The target is NAD kinase (nadK) from Syntrophomonas wolfei subsp. wolfei: MKIILVNNRFKENTEKKAQEIAGQLSALNVEVIIDNGLDEPYAGTVDFIMVLGGDGTMLRAARRYGQRAIPVLGVNMGTVGFLSNIEINELAEYLPLILREEYSLEARMMLEVAVFQQQSLLTRVFCLNELLLRSNSPRMLSFALEISGQKLEPYRGDGLIVSTTTGSTAYSLSAGGPIADPQLDAFIVTPVASHIINKRPLVVSPEREISLHLLEEREAIIGIDGQIKMDFGAENRVLIKRAPHPLLMVNLKAKPFFTSIDRSLQRQ

The starting antibody Fv, with heavy (HC) and light (LC) chains each numbered sequentially: VH: EVQLVQSGAEVKKPGASVKVSCKASGYTFTNYWIHWVRQAPGQGLEWIGGINPSGGYTTYRRKFQGRVTMTADTSTSTVYMELSSLRSEDTAVYYCTRDYEGTYLVSPDYWGQGTLVTVSS VL: DVQVTQSPSSLSASVGDRVTITCRSSQSLADSYGETFLSWYLHKPGKAPQLLIYGISNRFSGVPDRFSGSGSGTDFTLTISSLQPEDFATYYCLQGTHQPYTFGQGTKVEIK

Backbone model:
């Protein structure tokens, strides 16, 4: 069995913990690849991905490995979030189940985001939570939203969020979007500080294509999962689709989403 | 072995332009951003901007916007930084460095040897 | 712009001394997921900067364990537990969280 161990090296003492876990796995004849996020993702075949950290580390793992259809387990190392399944102090208890593949998988929709300059593709990225378009100046944006070629009335405000249902509890929620069941596949389109009365959050079929572009010269940013930021101007357009593969999240320990919502949100 | 090799020193007059090259080897060129950092005599380090060689996406520090252009040639694994309308205060050593996640400047790990650009009348 | 201020601007020390350098930013360097892009560099005249510490406290490959980093939020520290002859250099912190990315003004460590 070969496992990728995704480590969060941007907090204290995580390297020591990752080495301890790698040692435990190696003692059980598991081949371990440690991924600290500093280099290219491991390109070889692996059976399982173990993510040591909170939601931020899971988001990075999803962008790096989420399209490869490999089981991914979130292991919480302190701060409880929405994307971890077990606590670090429970890992020894669950290791036998992991090695015997005695767990269920929950599919989580991802976004495929393509940024263009005119007709040229500049970059393609995948994300688990959301794309944010926002102003990078004191001035408001004026921008166009198209859904499967259908042009909506222009938007004016600080920006827009296009979120998965998993991302419904992240920035989308803060901007007034609904909490969505992460087992649903949908886009949630949430305006940020809109000055247009009729611009309510939209819940959109995952089969749609979403396009955004600015209607005026302004300094804007595209944000991906709150972790990637790209300058965005009047010469740019972004296209958003459902990604080809969902993230396959490992479920070892029951985490009832609806009964835990208030606790999870309060801890943020 | 990862290497970033820069072009040689340049002497320029005010108002001219300079183009510094940074040739990468020992890794997949298009998977890493290249950032440029300079140090003027007696000064600290200053970030100029960066380029993603895949697609040529760039970001520049505002004070250089309009004077700096970064380009990448994937066939030679080379990034270029061109700085125009040179002033005496542009006299500095210019470094290229790589970072995997160029959206943030996470851990610029390998640096070029530096290129001295002198602007004098 | 995020201001990053190092203290002290310079110091004189002997081989074997413990050296502490601080770096303070004008706003938090943690992103919304608690990731902090704060790194430390060693720089000698005529040479490229050398990465020592990234992500507050993680030593880069090949960096001796006498170098350590700590801190959170806006306050960060580089510690050299026992100064060696090769450690006389200028040290910089770098914040890579907020554009424009900014270096501290530098701390020169000189032989007493």
């Amino acid at each position: 069995m070969k496992i990728i161990l995704v480590n969060n090296r941007f907090k204290e003492n995580t390297e020591k913990k990752a080495q301890e876990i790698a040692g435990q796995l190696s003692a059980l004849n598991v081949e371990v690849i440690i991924d600290n996020g500093l280099d290219e993702p491991y390109a070889g075949t692996v059976d399982f991905i173990m993510v040591l950290g909170g939601d931020g580390t899971m988001l990075r793992a999803a962008r790096r490995y989420g399209q490869r259809a490999i089981p991914v387990l979130g292991v919480n190392m302190g701060t409880v979030g929405f994307l971890s399944n077990i606590e670090i102090n429970e890992l020894a208890e669950y290791l036998p189940l992991i090695l015997r593949e005695e767990y269920s998988l929950e599919a989580r929709m991802m976004l495929e985001v393509a940024v263009f300059q005119q007709q040229s593709l500049l970059t393609r990225v995948f994300c688990l939570n959301e794309l944010l378009l926002r102003s990078n100046s004191p001035r408001m944006l004026s921008f166009a939203l198209e859904i499967s070629g259908q042009k909506l009335e222009p938007y004016r405000g600080d920006g827009l969020i296009v979120s998965t249902t998993t991302g419904s509890t992240a920035y989308s929620l803060s901007a007034g979007g609904p909490i969505a069941d992460p087992q649903l596949d949908a886009f949630i389109v949430t305006p940020v500080a809109s000055h247009i009365i009729n611009k309510r959050p939209l819940v959109v079929s995952p089969e749609r294509e979403i396009s955004l572009h600015l209607l005026e010269e302004r300094e804007a940013i595209i944000g991906i999962d709150g972790q990637i930021k790209m300058d965005f101007g009047a010469e740019n357009r972004v296209l958003i689709k459902r990604a080809p593969h969902p993230l396959l999240m490992v479920n070892l320990k029951a985490k009832p989403f609806f009964t835990s919502i208030d606790r999870s949100l309060q801890r943020q | 072995e990862v290497q970033l090799v820069q072009s040689g020193a340049e002497v320029k007059k005010p108002g001219a332009s300079v183009k510094v090259s940074c040739k990468a080897s020992g890794y997949t060129f298009t998977n890493y951003w290249i950032h440029w950092v300079r140090q003027a005599p007696g000064q600290g380090l200053e970030w100029i901007g960066g380029i993603n060689p895949s697609g040529g996406y760039t970001t520049y520090r505002r004070k250089f916007q309009g004077r700096v252009t970064m380009t990448a040639d994937t066939s030679t694994s080379t990034v270029y930084m061109e700085l125009s309308s040179l002033r005496s205060e542009d006299t500095a050593v210019y470094y290229c460095t790589r970072d995997y996640e160029g959206t943030y400047l996470v851990s610029p790990d390998y640096w070029g040897q530096g290129t001295l650009v002198t602007v004098s009348s | 712009d995020v201001q990053v201020t190092q203290s002290p601007s310079s110091l004189s020390a002997s081989v074997g001394d413990r050296v502490t350098i601080t770096c303070r930013s004008s706003q938090s360097l943690a992103d919304s997921y608690g990731e902090t892009f704060l790194s430390w560099y060693l720089h000698k005249p005529g040479k490229a900067p050398q990465l020592l510490i990234y992500g507050i406290s993680n030593r880069f490959s090949g960096v001796p364990d006498r170098f350590s980093g700590s801190g959170s939020g806006t306050d960060f520290t580089l510690t050299i537990s026992s100064l060696q002859p090769e450690d006389f250099a200028t040290y910089y912190c770098l914040q890579g969280t907020h554009q424009p990315y900014t270096f501290g003004q530098g701390t020169k460590v000189e032989i007493k």

Every structure and outcome here is a computed view of the interface, not a laboratory measurement.

## Mutant 1

Problem: The starting design has no reliable placement on the target, so its contacts are unknown. Does HC N31R/LC T36V render it less effective at binding, as modelled?

Solution: Yes, predicted binding is weaker. This mutant cannot be placed either, leaving no contacts to explain why. The start remains the working design.

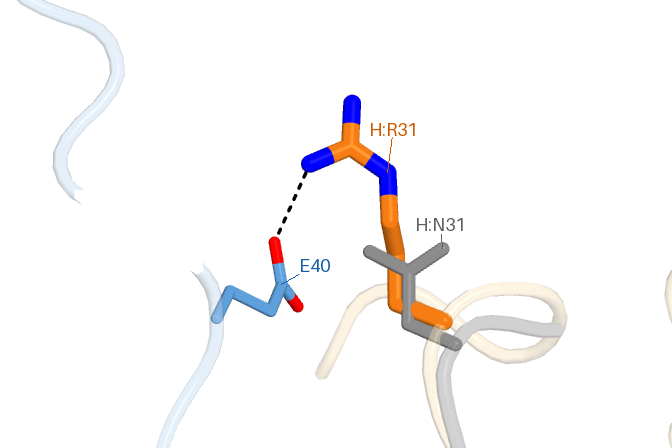
HC N31R near target Glu40, with the old side chain gray, the new one orange and target residues blue. Only one of the repeated predictions is pictured each time, with dashes for its possible hydrogen bonds; the description keeps to bonds found in a majority of the models.

## Mutant 2

Problem: With still no contacts to go on, does HC T28K/LC E35D make the modelled binder stickier?

Solution: No, it is predicted to be about equally sticky, and neither edit is kept. A pose does emerge: LC Asp35 hydrogen-bonds to target Asn8, rests against Phe10 and forms salt bridges with Lys11 and Arg60. HC Lys28 grazes target Glu40.

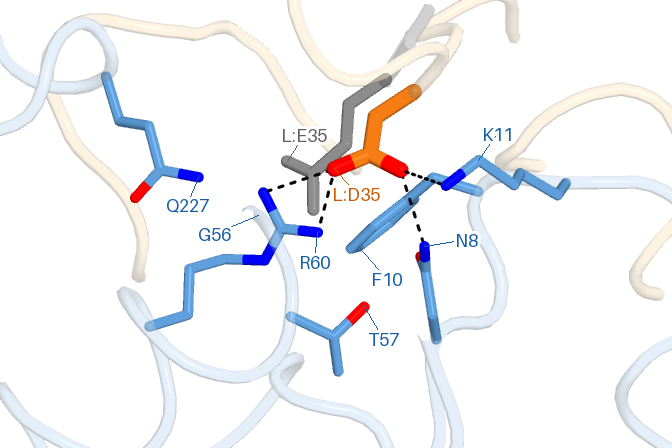
LC E35D among target Asn8, Phe10, Lys11 and Arg60.

## Mutant 3

Problem: Starting again from the unplaced design, does HC T28R/LC E35D favour predicted binding or disfavour it?

Solution: It favours predicted binding, and both edits enter the working design. LC Asp35 repeats its contacts, and HC Arg28 only brushes target Glu40. Arginine versus lysine is the sole difference from mutant 2, and the contacts do not explain its advantage.

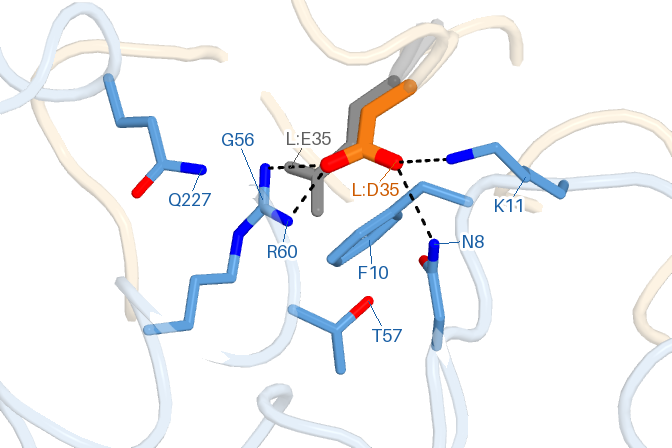
LC E35D beside target Asn8, Phe10, Lys11 and Arg60.

## Mutant 4

Problem: HC Arg28 brushes target Glu40, and LC Gly55 skims target Arg9, Phe10 and Lys11. Does HC R28T/LC G55A enhance computed binding?

Solution: No, computed binding is essentially unaltered, and the working design stands. HC Thr28 hydrogen-bonds to target Glu40 and LC Ala55 meets target Phe10, but LC Asn58 stops packing against target Arg9. Gains and loss may cancel.

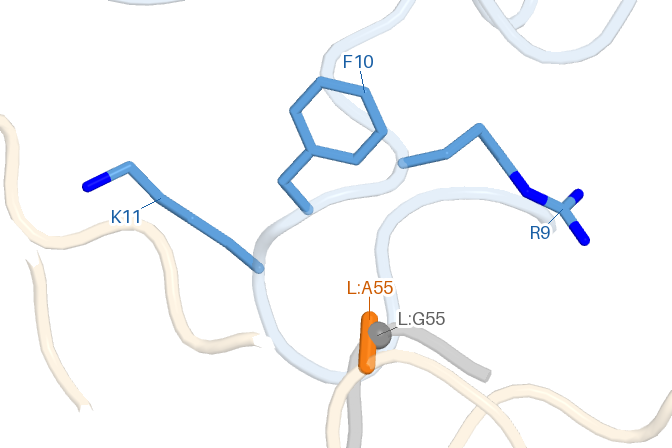
LC G55A beside target Arg9, Phe10 and Lys11.

## Mutant 5

Problem: HC Arg28 still brushes target Glu40, while HC Gly102 has no lasting contact. Would HC R28T/G102S hurt the predicted grip?

Solution: No, the predicted grip improves, and both edits are kept. HC Thr28 hydrogen-bonds to target Glu40, and HC Ser102 grazes target Ile228. HC Thr103 gains packing against target Gln227, while HC Tyr104 loses a hydrogen bond to the target Gly226 backbone. Since R28T also appeared in the neutral mutant 4, an adjustment of the HC CDR3 loop may contribute.

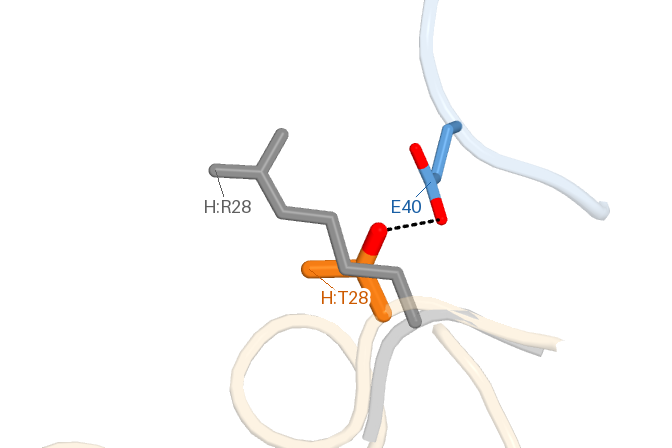
HC R28T beside target Glu40.

## Mutant 6

Problem: HC Ser102 grazes target Ile228, and LC His98 has no stable partner. Does HC S102G/LC H98D render the modelled binder less effective?

Solution: No, it is predicted to be more effective, and both edits carry forward. Neither new residue holds the target, and HC Thr103 loses its contacts with target Gln227, so the contacts leave this gain unexplained.

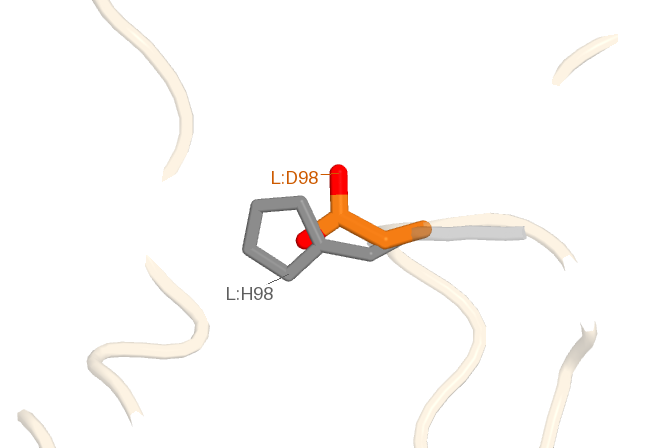
LC H98D, with no target residue near enough to draw.

## Mutant 7

Problem: Neither LC Asp98 nor LC Gln99 steadily contacts the target. Does LC D98H/Q99L make the binder stickier in the prediction?

Solution: No, it is predicted to be less sticky and is dropped. LC Leu99 meets target Lys229, HC Asn52 and Tyr57 reach target Thr123, and HC Arg98 pairs with target Asp39. Losing the aspartate's charge, or HC Tyr100's packing against target Leu38, may outweigh these additions.

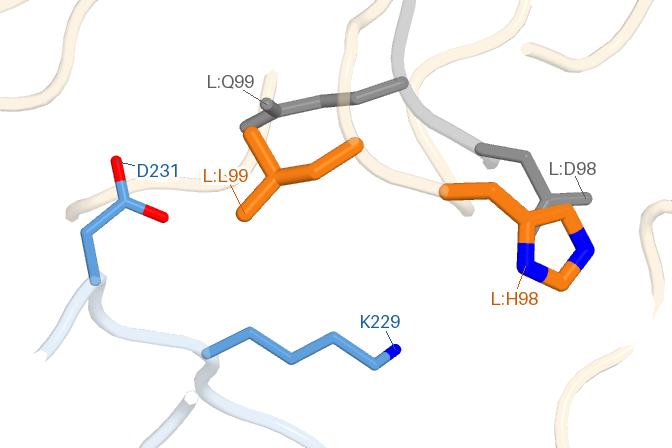
LC D98H/Q99L near target Lys229 and Asp231.

## Mutant 8

Problem: HC Asn31 hydrogen-bonds to and lies against target Glu40; LC Asp98 has no steady partner. Does HC N31R/LC D98H favour modelled binding or disfavour it?

Solution: It strongly disfavours modelled binding and is discarded, with no dependable pose remaining. Arginine near glutamate looks attractive, but this spot may need asparagine's compact amide. The LC edit could share the blame.

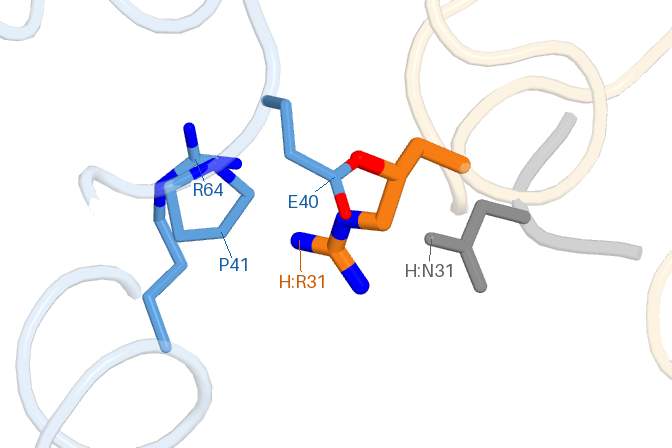
HC N31R near target Glu40, Pro41 and Arg64.

## Mutant 9

Problem: HC Thr103 lies against target Ile228 and Lys229, hydrogen-bonding to the latter's backbone. LC Tyr33 nestles among target Asp55, Gly56, Leu59 and Gln227, with hydrogen bonds to Lys11 and Asp225. Does HC T103Q/LC Y33T enhance predicted binding?

Solution: No, predicted binding falls sharply, the placement becomes uncertain, and neither edit stays. Threonine probably cannot fill the tyrosine's space, and the longer glutamine may fit poorly against the target strand.

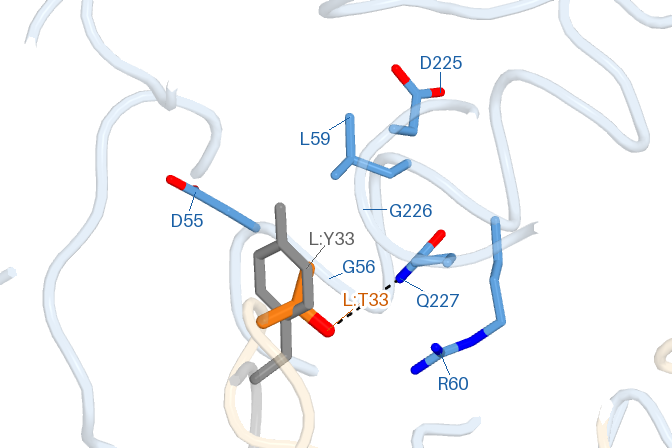
LC Y33T among target Asp55, Gly56, Leu59, Asp225 and Gln227.

## Mutant 10

Problem: HC Thr103 still holds target Ile228 and Lys229, and LC Asp98 remains unpartnered. Would HC T103I/LC D98H hurt the computed grip?

Solution: Yes, binding is expected to weaken, so the working design stands. HC Ile103 touches target Lys229 and Met230 but lacks the backbone hydrogen bond, suggesting that threonine's hydroxyl matters. Other contacts come and go: HC Arg98 gains a salt bridge to target Asp39, while HC Arg62 loses one to target Glu219.

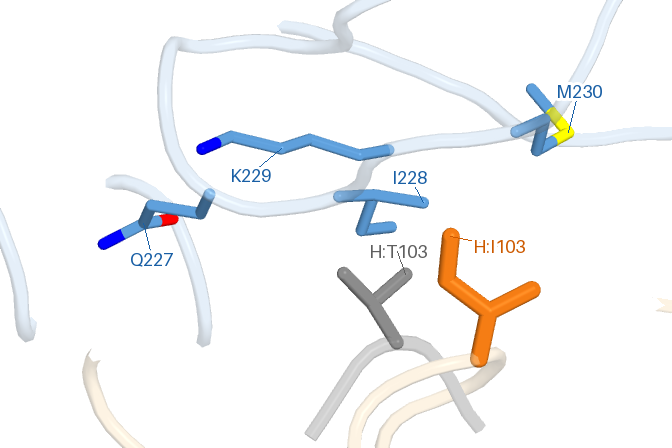
HC T103I beside target Gln227, Ile228, Lys229 and Met230.

## Mutant 11

Problem: HC Thr59 scarcely reaches target Asp231, and LC Asp98 holds nothing steadily. Does HC T59K/LC D98H render the modelled binder less effective?

Solution: No, it is predicted to be more effective and becomes the working design. HC Lys59 lies against target Asp231 and forms a salt bridge, while HC Thr103 regains packing against target Gln227. With LC His98 unengaged, the new charge pair is a plausible, though unisolated, cause.

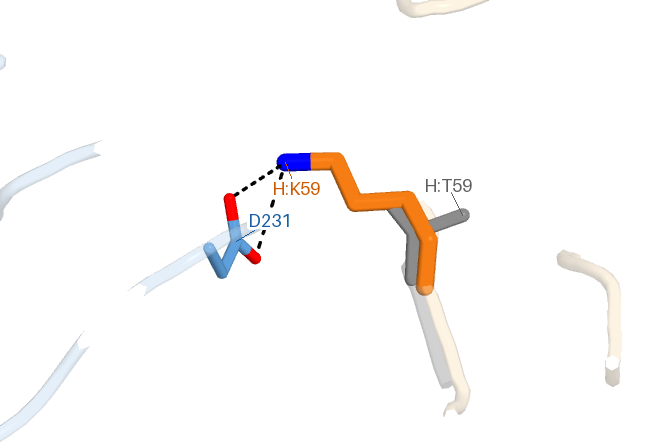
HC T59K beside target Asp231.

## Mutant 12

Problem: HC Asn52 grazes target Thr123, and HC Thr103 holds target Gln227 through Lys229. LC Gly34 skims target Phe10 and Lys11. LC Tyr54 and Asn58 both hydrogen-bond to target Arg9, the tyrosine also touching target Leu38. Does HC N52E/T103H with LC G34W/Y54Q/N58E make the modelled binder stickier?

Solution: No, it is predicted to be far less sticky, has no trustworthy pose, and is dropped. Tryptophan may crowd the LC CDR1 loop while other edits disrupt hydrogen bonds, but their effects cannot be separated.

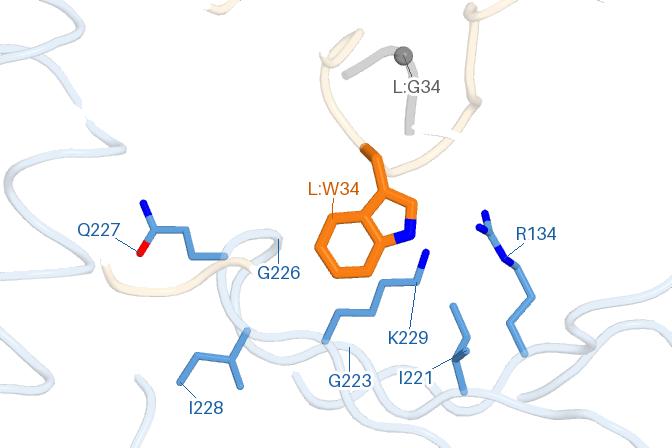
LC G34W, with the old binder laid onto the new pose, near target Arg134, Ile221, Gln227 and Ile228.

## Mutant 13

Problem: HC Lys59 pairs with target Asp231, and HC Tyr100 lies along target Leu38 through Pro41. Does HC K59T/Y100F favour computed binding or disfavour it?

Solution: It greatly disfavours computed binding and is not kept. HC Thr59 hydrogen-bonds to target Asp231, and HC Phe100 retains the ring's contacts, adding target Arg64. Losing the salt bridge, the tyrosine hydroxyl or HC Thr103's packing against target Gln227 may matter, but the contacts hardly explain so large a drop.

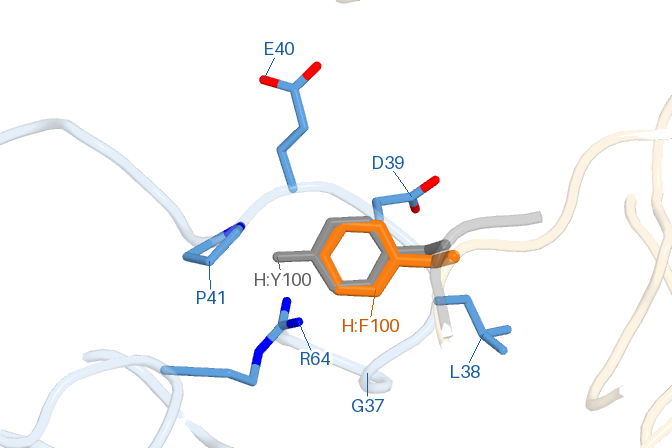
HC Y100F beside target Leu38, Asp39, Glu40, Pro41 and Arg64.

## Mutant 14

Problem: HC Tyr57 covers target Leu122 and Met230 and hydrogen-bonds to the backbone of target Asp231, the partner of HC Lys59. HC Val106 touches target Phe10, LC Ser32 grazes target Gly226, and LC His98 is unengaged. Does HC Y57W/K59T/V106F with LC S32D/H98D enhance predicted binding?

Solution: Yes, predicted binding is enhanced, and all these edits carry forward. HC Trp57 spans target Leu122, Lys229 and Met230. New hydrogen bonds join HC Thr59 to target Asp231, LC Asp32 to target Tyr171, and HC Tyr104 to target Gln227. HC Phe106 and LC Asp98 make no lasting contact. The scattered gains may together outweigh the lost salt bridge and packing.

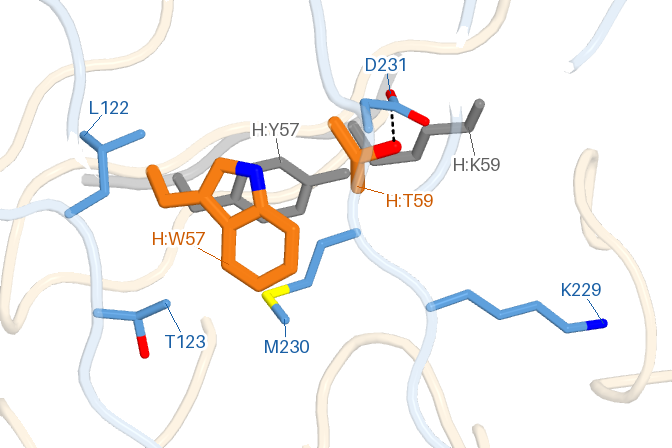
HC Y57W/K59T near target Leu122, Lys229, Met230 and Asp231.

## Mutant 15

Problem: HC Trp57 spans target Leu122, Lys229 and Met230; HC Gly102 and LC Asp98 lack steady partners. Would HC W57Y/G102D with LC D98H hurt the modelled grip?

Solution: Yes, the modelled grip weakens, and the working design stands. HC Tyr57 recovers its earlier contacts, while HC Asp102 and LC His98 find none. HC Thr103 loses its hydrogen bond to the target Lys229 backbone, perhaps because the neighbouring aspartate disturbs the loop.

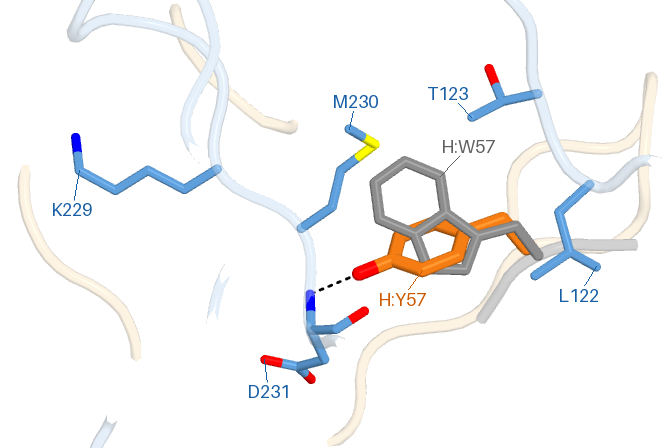
HC W57Y near target Leu122, Lys229, Met230 and Asp231.

## Mutant 16

Problem: HC Asn31 hydrogen-bonds to target Glu40, HC Asp109 sits near the like-charged target Asp39, and LC Gly55 skims target Arg9 and Phe10. Does HC N31K/D109I with LC G55M render the binder less effective, as computed?

Solution: Yes, it is predicted to be much less effective, cannot be placed reliably, and is discarded. Any relief of charge repulsion may be overwhelmed by altered loop shape or by longer side chains at HC 31 and LC 55.

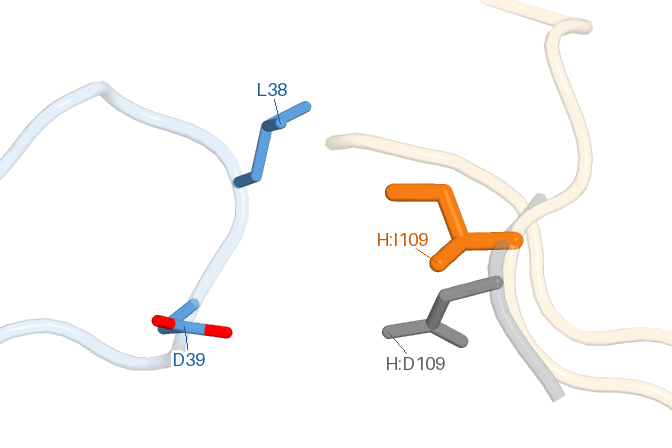
HC D109I near target Leu38 and Asp39.

## Mutant 17

Problem: HC Gly55 brushes target Leu121 and Leu122. LC Tyr33 sits against target Gly56, Leu59 and Gln227, bonding to Lys11 and Asp225, while LC Asp35 engages target Asn8, Phe10 and Lys11. Does HC G55Y with LC Y33M/D35I make the modelled binder stickier?

Solution: No, it is predicted to be far less sticky, loses its defined pose, and is dropped. Removing both the ring and the charge probably costs LC CDR1 its anchorage, though bulk at HC 55 could also interfere.

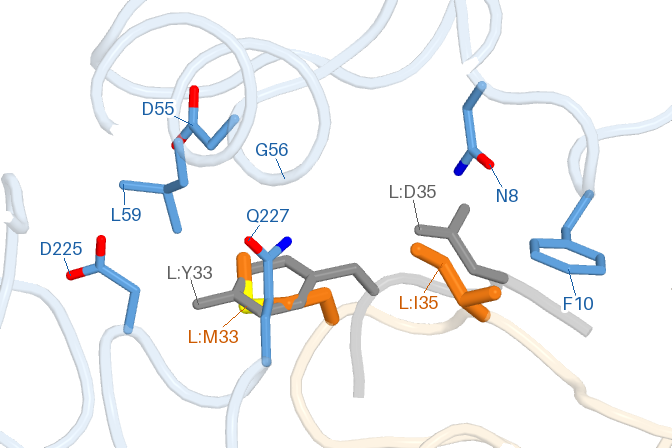
LC Y33M/D35I among target Asn8, Phe10, Gly56, Leu59 and Gln227.

## Mutant 18

Problem: HC Trp33 has no stable contact, HC Trp57 spans target Leu122, Lys229 and Met230, and HC Ser107 grazes target Phe10. Does HC W33Y/W57Y/S107A favour predicted binding or disfavour it?

Solution: It slightly favours predicted binding and is kept. HC Tyr33 remains unengaged, HC Ala107 brushes target Leu38, and HC Tyr57 trades packing against target Lys229 for a hydrogen bond to the target Asp231 backbone. LC Asp98 now forms a salt bridge with target Lys229, and LC Tyr33 reaches target Asp55, which may account for the small gain.

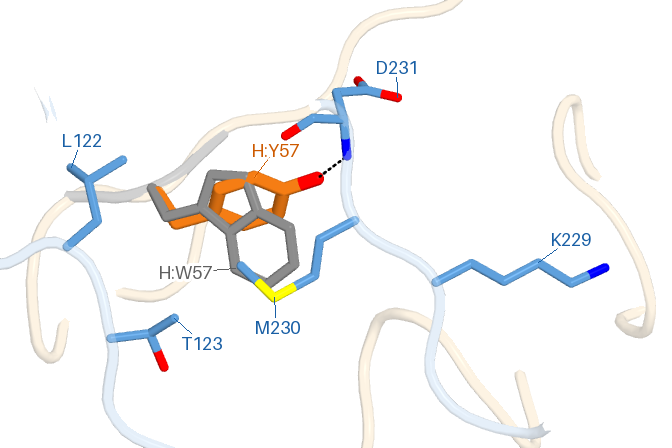
HC W57Y beside target Leu122, Lys229, Met230 and Asp231.

## What this target wants

Mutant 18 is the best design overall, with a confident modelled interface and far better predicted binding than the start. It carries HC W33Y/V106F/S107A and LC S32D/E35D/H98D.

Its sequence is: VH: EVQLVQSGAEVKKPGASVKVSCKASGYTFTNYYIHWVRQAPGQGLEWIGGINPSGGYTTYRRKFQGRVTMTADTSTSTVYMELSSLRSEDTAVYYCTRDYEGTYLFAPDYWGQGTLVTVSS VL: DVQVTQSPSSLSASVGDRVTITCRSSQSLADDYGDTFLSWYLHKPGKAPQLLIYGISNRFSGVPDRFSGSGSGTDFTLTISSLQPEDFATYYCLQGTDQPYTFGQGTKVEIK

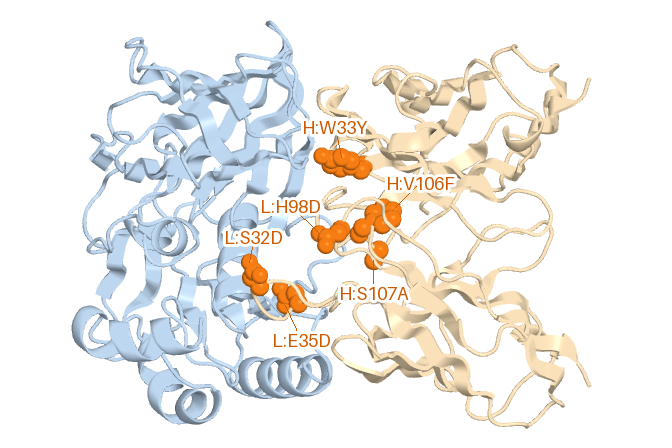
The whole final complex, with the target pale blue, the binder pale orange and side chains that differ from the start as orange spheres.

On the light chain, the predictions favour an aromatic residue flanked by short acids. LC Tyr33 lies against target Asp55, Gly56, Leu59 and Gln227, LC Asp35 engages target Asn8, Phe10 and Arg60, and LC Asp32 bonds to target Tyr171. Farther along, LC Asp98 complements target Lys229. Hydrophobic side chains cover target Phe10 (LC Phe37, HC Leu105) and target Leu38 (LC Tyr54, LC Phe60).

On the heavy chain, they favour hydrogen bonding and packing along the target strand from Gln227 to Asp231: threonine at HC 103, tyrosine at HC 104, an aromatic ring at HC 57, and lysine or threonine at HC 59. Target Asp39 and Glu40 are met by HC Asn31, Tyr32, Arg98 and Tyr100, and target Glu219 by HC Arg62.

The predictions disfavour mutants that put long basic residues at HC 31, replace HC Thr103, HC Tyr100 or LC Tyr33, make LC 35 hydrophobic, or swap interface glycines for bulky residues. These edits always come with others, so each warning is an inference. Extra contacts alone do not ensure better predicted binding.